# Designing a minibinder against a Bradyrhizobium Tyr recombinase domain-containing protein

The surface covered by the binder is a patchwork of helices and loops on a Tyr recombinase domain-containing protein from Bradyrhizobium. It mixes charged side chains with nonpolar ones and glycines. All structures and binding effects described here are predictions, not measurements.

Target sequence, possibly one domain of the protein: MISAMSSMFKQGVKRRKMLSNPCLGMDKVHEANPDSNREWLMPEWRFVRENAPLEVLIPMMLARYAGLRGQTIVDINRKQFEDHPEGPTGKAVRYAPRKNKKKIKSVLLPVLPELQQFLADLKVQRADGRIAVRDDGSLWVSEKEMQTKVSHWLRDQERAGHIGAGTTLHGLRVSYAAWWRRNGASKSEVADLIGDSSEAMGGHYTRHVEAELNVIRAFERIKDKP

Starting minibinder, 93 residues: MKEELKKQIREIIRGAKSDEEADEFLAKYFQEVINSLDTKEEFKELRDAVVEVREEVLNNPGQPFKKAASAALVNGAFAANLIIEQLEEEEKQ

Computed backbone of the complex, before any changes:
């Protein structure tokens, strides 16, 4: 009963066990390849959302709520955001996914309310429409500079015990993909939503969710039995 | 209580035979200790013990399983901090 176990995890006493299990059950041993990044836990995201300086928070919001990656994050412009009244949220962002097969296709993704509100609340908005900026309002020199700043800040929070081991900017794309998968998007739909080449493969990003969903479905099949 | 927790944590790391065992044993230890504690003050003792042992691990050039132990200790401190925050929030109500 994964669905029922989710409810039991919210019954108070089992929150401590759940916090222990998600945080302490992470596979640390096979992190020899740091590109194999985990989905963030909600308390980690809450802490970061509330405490990150804007220069590192903006990239993380774009990864978490739009699935964008470093190159696209640095380049994203407000002009790519369109009214989309037919869409589920009324707003959409258009971007061209990474070019690796000589076909350039733009995709149109719904802008989730959390990202809509965040972008509307930004107090400093550049005249050229660029969103990803340093704290002084200037553009990042490179994707590497931006990712280094985000990584350093996250490692500082990890050292201070505010977030668990293994939180990364790439892991926020995993969180985005996992959220869509849990909410009914197929593996192929997730691949389209993250806008990556086929090598970004929706199954890779959601493999941990697939096992979870299989258990949930098994419990749903038996929950009406005596 | 802090000094006893630090001793227990050090013994677990010392008794492991691989990175996998260090991570697994520490995760199990933290799950058991968290389940046995009740008060905010106790969880603060656990967090402080974990943070202090992690600093020892990072500063010891000959530390076995340094990366695995350090990550597991980060997770233990994080878990303790979440519970402390939860208990503080309950006190405000």
């Amino acid at each position: 009963m994964i669905s029922a176990m989710s409810s039991m995890f919210k019954q108070g006493v089992k929150r401590r066990k759940m916090l222990s299990n998600p945080c302490l059950g992470m596979d640390k041993v096979h992190e020899a390849n740091p590109d194999s990044n985990r989905e963030w836990l909600m308390p980690e995201w809450r802490f970061v959302r509330e405490n990150a300086p804007l220069e590192v928070l903006i990239p993380m919001m774009l990864a978490r709520y739009a699935g964008l990656r470093g190159q696209t994050i640095v380049d994203i412009n407000r002009k790519q955001f369109e009214d989309h009244p037919e869409g589920p949220t009324g707003k959409a962002v258009r971007y061209a996914p990474r070019k690796n097969k000589k076909k350039i296709k733009s995709v149109l993704l719904p802008v989730l309310p959390e990202l809509q509100q965040f972008l509307a609340d930004l107090k400093v908005q550049r005249a050229d429409g660029r969103i990803a900026v340093r704290d002084d309002g200037s553009l990042w020199v490179s994707e590497k500079e931006m990712q280094t700043k985000v990584s350093h800040w996250l490692r500082d929070q990890e050292r201070a015990g505010h977030i668990g081991a293994g939180t990364t900017l790439h892991g926020l794309r995993v969180s985005y993909a996992a959220w869509w998968r849990r909410n009914g998007a197929s593996k192929s739909e997730v691949a389209d939503l993250i806008g990556d080449s086929s090598e970004a493969m929706g199954g890779h990003y959601t493999r941990h969710v697939e096992a979870e969903l299989n258990v949930i479905r098994a419990f749903e099949r038996i929950k009406d039995k005596p | 209580m802090k000094e006893e927790l630090k001793k227990q944590i050090r013994e677990i790391i010392r008794g492991a035979k691989s990175d996998e065992e260090a991570d697994e044993f520490l995760a199990k230890y933290f799950q058991e200790v968290i389940n046995s504690l009740d008060t905010k003050e106790e969880f603060k003792e656990l967090r402080d013990a974990v943070v202090e042992v992690r600093e020892e691990v990072l500063n010891n050039p000959g530390q076995p399983f340094k990366k695995a132990a350090s990550a597991a200790l980060v997770n233990g401190a994080f878990a303790a901090n979440l519970i402390i925050e939860q208990l503080e929030e309950e006190e405000k109500q």

Each round makes changes to the binder's parent sequence, meaning the best design so far, and is judged against it.

## Round 1: G15N/A27R

G15 lies in the binder's first helix and A27 in its second. Neither has known contacts, because the starting design cannot be placed on the target with confidence.

The pair is predicted to improve binding and becomes the parent sequence. R27 grazes target M26, while N15 makes no consistent contact. So slight a touch does not explain the gain, and neither change can be credited alone.

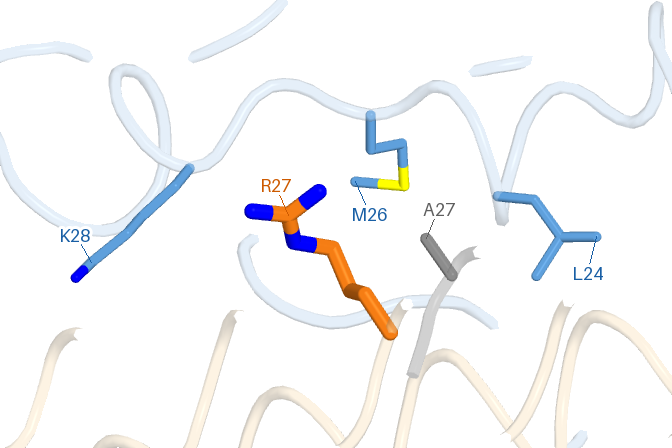
A27R with target L24, M26 and K28; in all close-ups the old side chain is gray, the new one orange and the target's residues blue. Each close-up shows one of several predicted models, with close polar atoms joined by dashes; the text follows the consensus of the predictions, so the two can differ.

## Round 2: Q31V/A71N

Binder Q31, in helix 2, rests against target L24. A71, in helix 4, just reaches target A165.

Together the changes are predicted to impair binding, and both are dropped. V31 loses L24, N71 presses against A165, and the binder shifts. Its R54 gains a salt bridge to target E158, but its I34, L37 and I83 all let go of target K17. Those losses may outweigh the gains.

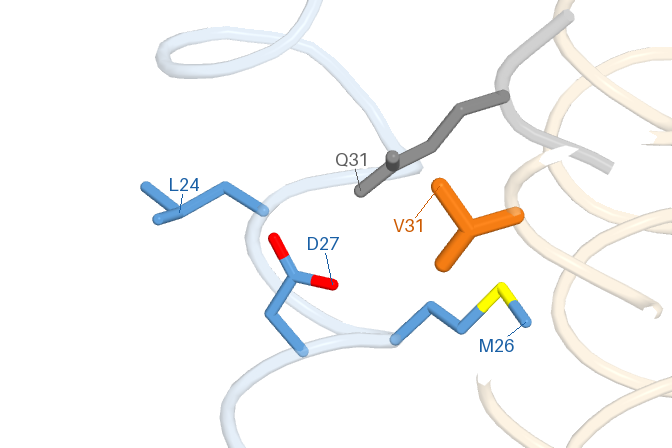
Q31V with target L24, M26 and D27.

## Round 3: Q8K/V74M

Q8, in binder helix 1, has no stable partner on the target. V74, in helix 4, nestles against target E158, G164 and A165.

Predicted binding is greatly impaired, so the parent sequence stays. The variant has no reliable placement. Methionine may be too long for a site so close to the target's backbone, though Q8K could contribute.

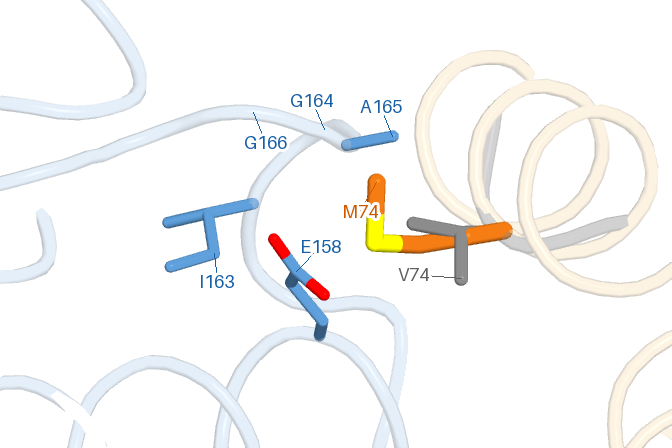
V74M overlaid on the parent's pose, with target E158 and I163 to G166.

## Round 4: F43Y/F78L

Binder F43, in helix 3, leans on target K17. F78, in helix 4, lies across target C23, E44, H162, I163 and G164.

This pair is predicted to impair binding severely and is discarded. The model finds no dependable binding position. Leucine probably cannot cover the patch that the broad ring spans, although the added hydroxyl at 43 may also cost something.

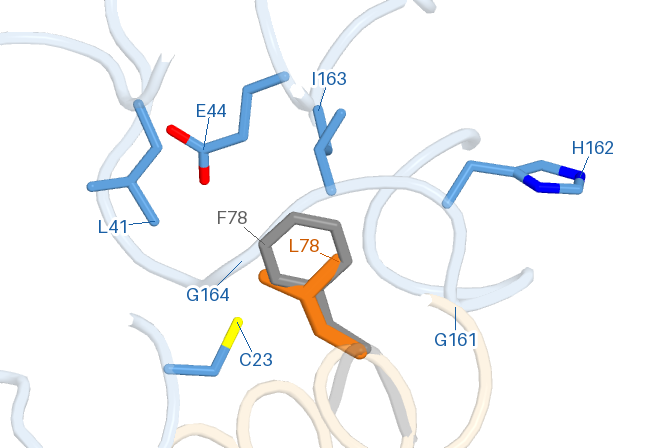
F78L overlaid on the parent's pose, with target C23, L41, E44 and G161 to G164.

## Round 5: A77L/L82Q

Both positions are in binder helix 4. A77 brushes target G161, and L82 sits against target P22 and P43.

The prediction is a large impairment of binding, and neither change is kept. The binder's position becomes uncertain. Glutamine would put a polar amide against two nonpolar proline rings, and leucine at 77 could crowd G161. Either might be responsible.

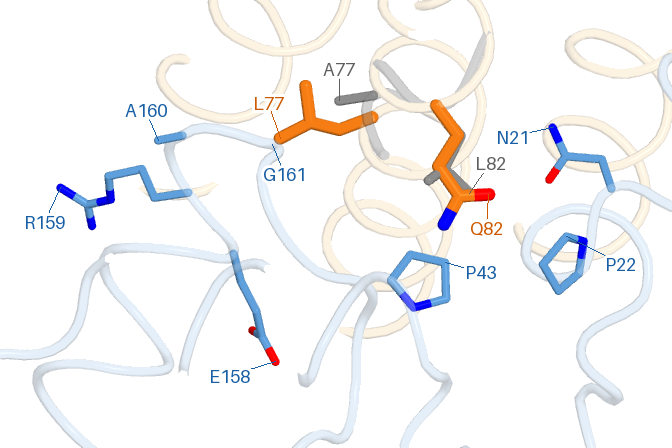
L82Q and A77L overlaid on the parent's pose, with target N21, P22, P43 and E158 to G161.

## Round 6: N75F/E85D

In binder helix 4, N75 hydrogen-bonds to the backbone of target A165, while E85 has no lasting contact.

Binding is predicted to be much impaired, leaving the parent sequence in place. No convincing complex emerges. N75F is the likelier cause, since phenylalanine adds bulk and cannot make that hydrogen bond, but it is not tested alone.

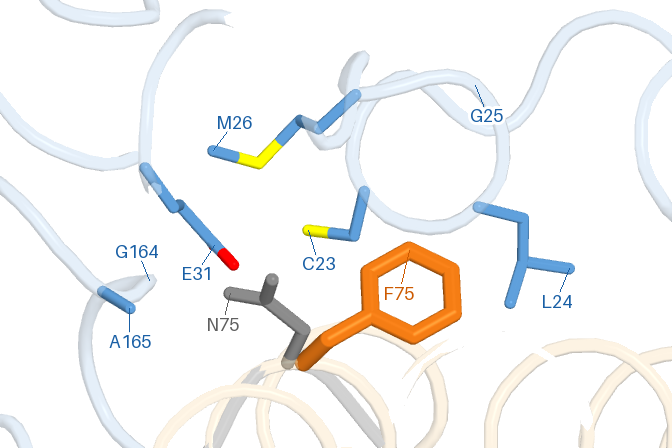
N75F overlaid on the parent's pose, with target C23 to M26, E31, G164 and A165.

## Round 7: L58I

Binder L58, in helix 3, makes only a glancing contact with target R159.

This single change is predicted to impair binding and is set aside. The binder no longer docks with confidence, which so light a contact hardly explains. Isoleucine branches nearer the backbone and may disturb the helix or its packing.

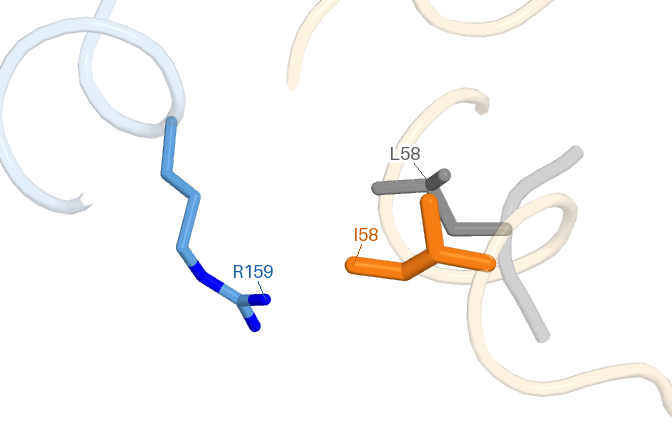
L58I with target R159.

## Round 8: V74G/I83A

In helix 4, binder V74 contacts target E158, G164 and A165, and I83 lies against target K17.

Trimming both is predicted to impair binding heavily, so the parent sequence stands. The variant cannot be positioned reliably. Both changes remove packing surface, and glycine tends to loosen a helix, so either could account for this.

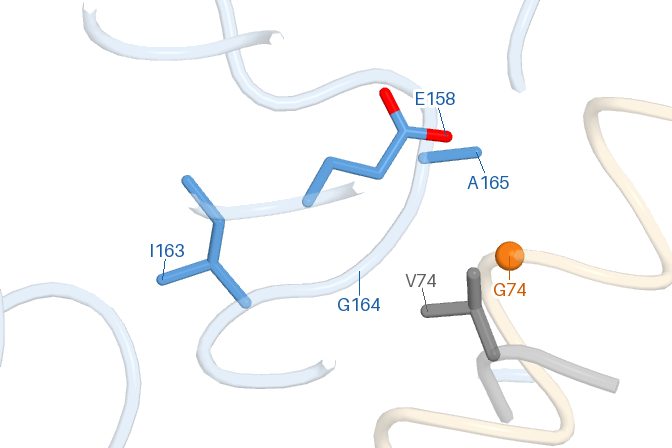
V74G with target E158, I163, G164 and A165.

## Round 9: V74S

This round changes only binder V74, which rests on target E158, G164 and A165.

The change is predicted to improve binding greatly and joins the parent sequence. S74 still packs against E158 and now hydrogen-bonds to it. As the binder shifts, its R54 settles against target R159 and hydrogen-bonds to the backbones of E158 and R159, while its L37 and I83 lose target K17.

Serine probably suits this tight spot by being small yet able to donate a hydrogen bond to the target. Valine, methionine and glycine have no such side chain.

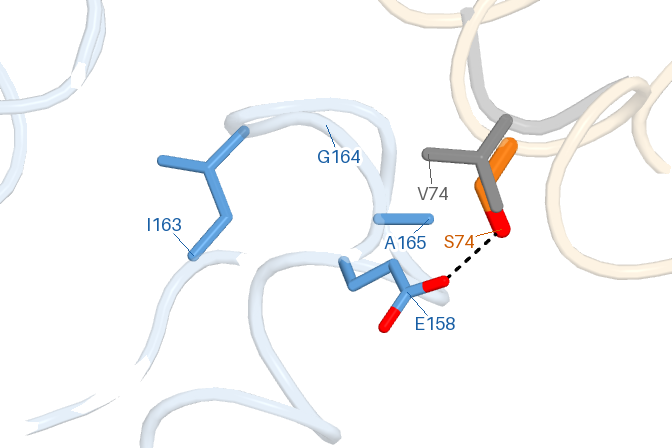
V74S with target E158, I163, G164 and A165.

## Round 10: D23N/E32Q

Two acids in binder helix 2 become amides. D23 lies against target H30, and E32 has no regular target contact.

Predicted binding is essentially unchanged, and the pair is not adopted. N23 skims target E31, and Q32 remains free. Binder R54 trades its backbone hydrogen bonds for a salt bridge with target E158, close to the like charge of target R159. Neither binder acid appears essential.

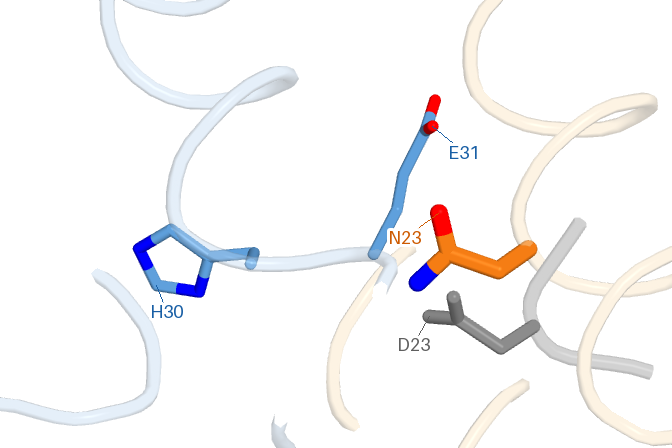
D23N with target H30 and E31.

## Round 11: A79D/N81F

In binder helix 4, A79 touches target P22, and N81 hydrogen-bonds to the backbone of target G161.

A sharp impairment of binding is predicted, and both changes are dropped. There is no trustworthy pose to inspect. Aspartate would put a charge beside a proline ring, and phenylalanine forfeits the hydrogen bond. Either or both could be the cause.

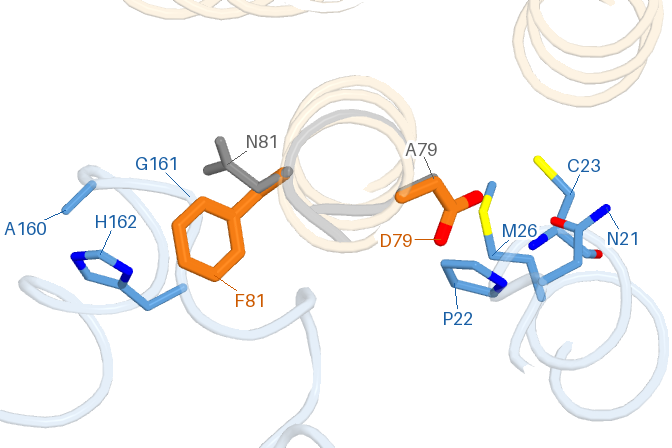
N81F and A79D overlaid on the parent's pose, with target N21 to C23, M26 and A160 to H162.

## Round 12: N35D/S74G

Binder N35, in helix 2, makes no persistent contact. S74 packs against target E158 and hydrogen-bonds to it.

The pair is predicted to impair binding substantially and is not carried forward. The binder's placement is again unresolved. Losing the serine hydroxyl is the likely reason, although glycine at 74 has a companion change both here and in round 8.

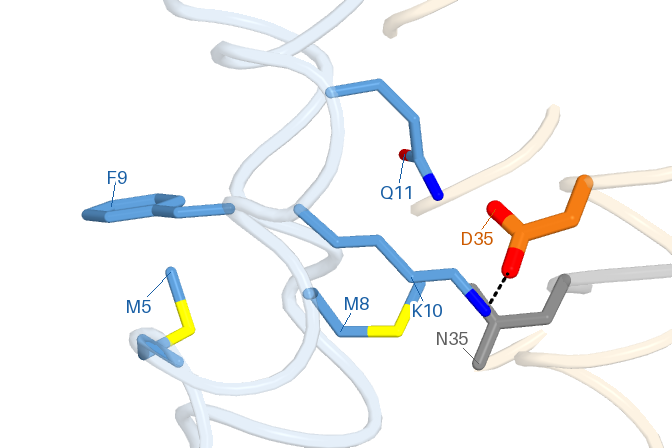
N35D with target M5 and M8 to Q11.

## Round 13: R54N/E55D

In binder helix 3, R54 lies against target R159 and hydrogen-bonds to the backbones of target E158 and R159. E55 forms a salt bridge with R159.

Shortening both is predicted to improve binding, giving a new parent sequence. Neither N54 nor D55 keeps a steady contact, and the binder shifts, taking its A79 off target P22. The contacts do not explain the gain. Removing a positive charge beside R159 may help, but the two changes are not separated.

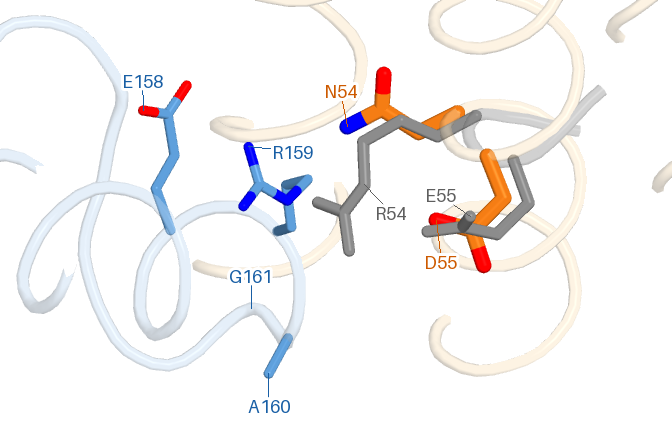
R54N and E55D with target E158 to G161.

## Round 14: R27P

In the current parent sequence, helix 2 residue R27 packs against target D27 and forms a salt bridge with it.

Proline is predicted to leave binding about the same, so arginine stays. The binder shifts, and P27 lightly meets target P22. The salt bridge seems dispensable, or the new position compensates for its loss.

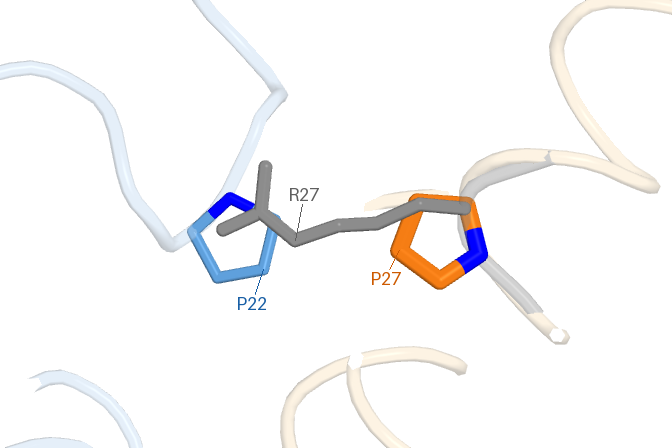
R27P with target P22, the old binder overlaid on the new pose.

## Round 15: Q31W

Binder Q31, in helix 2, lies against target L24.

Tryptophan makes little difference to predicted binding and is not retained. W31 covers target M18 as well as L24, and the backbone of binder A79 gains a hydrogen bond to target N21. There appears to be room for a large ring, but the extra contacts bring no clear benefit.

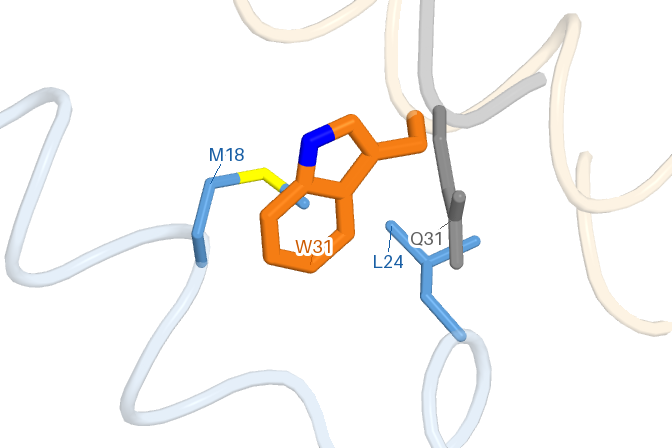
Q31W with target M18 and L24.

## The resulting design

The best design is the parent sequence from round 13, carrying G15N/A27R/R54N/E55D/V74S. It is predicted to bind far better than the start, with a confidently modelled interface.

Final sequence: MKEELKKQIREIIRNAKSDEEADEFLRKYFQEVINSLDTKEEFKELRDAVVEVNDEVLNNPGQPFKKAASAALSNGAFAANLIIEQLEEEEKQ

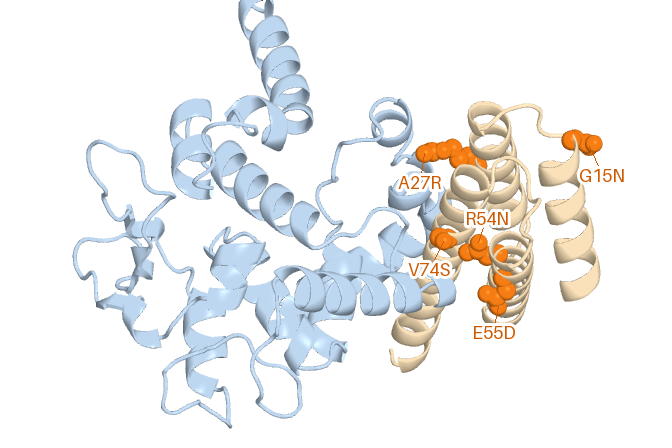
The whole final complex, with the target pale blue, the binder pale orange and side chains that differ from the start as orange spheres.

## What this target wants from a binder

The predictions favor an interface carried by binder helix 4. The clearest preference is a small hydrogen-bonding side chain at 74, where serine meets target E158. Around it, they favor an aromatic F78 over target C23, E44 and G161 to G164, and a nonpolar L82 on target P22 and P43. Binder N75 supplies an amide for target D27 and the A165 backbone, and N81 does so for the G161 backbone. Evidence for these four positions comes from paired changes.

Outside that helix, leucine is favored over isoleucine at binder position 58, beside target R159, and the backbone of binder L37 hydrogen-bonds to target K17. Binder positions 23, 27 and 31 touch the target but tolerate some substitutions, and the shorter N54/D55 pair is preferred to R54/E55.

The predictions argue against glycine or methionine at 74, bulky rings replacing the helix 4 asparagines, a smaller side chain at 78, and polar or charged groups facing target P22.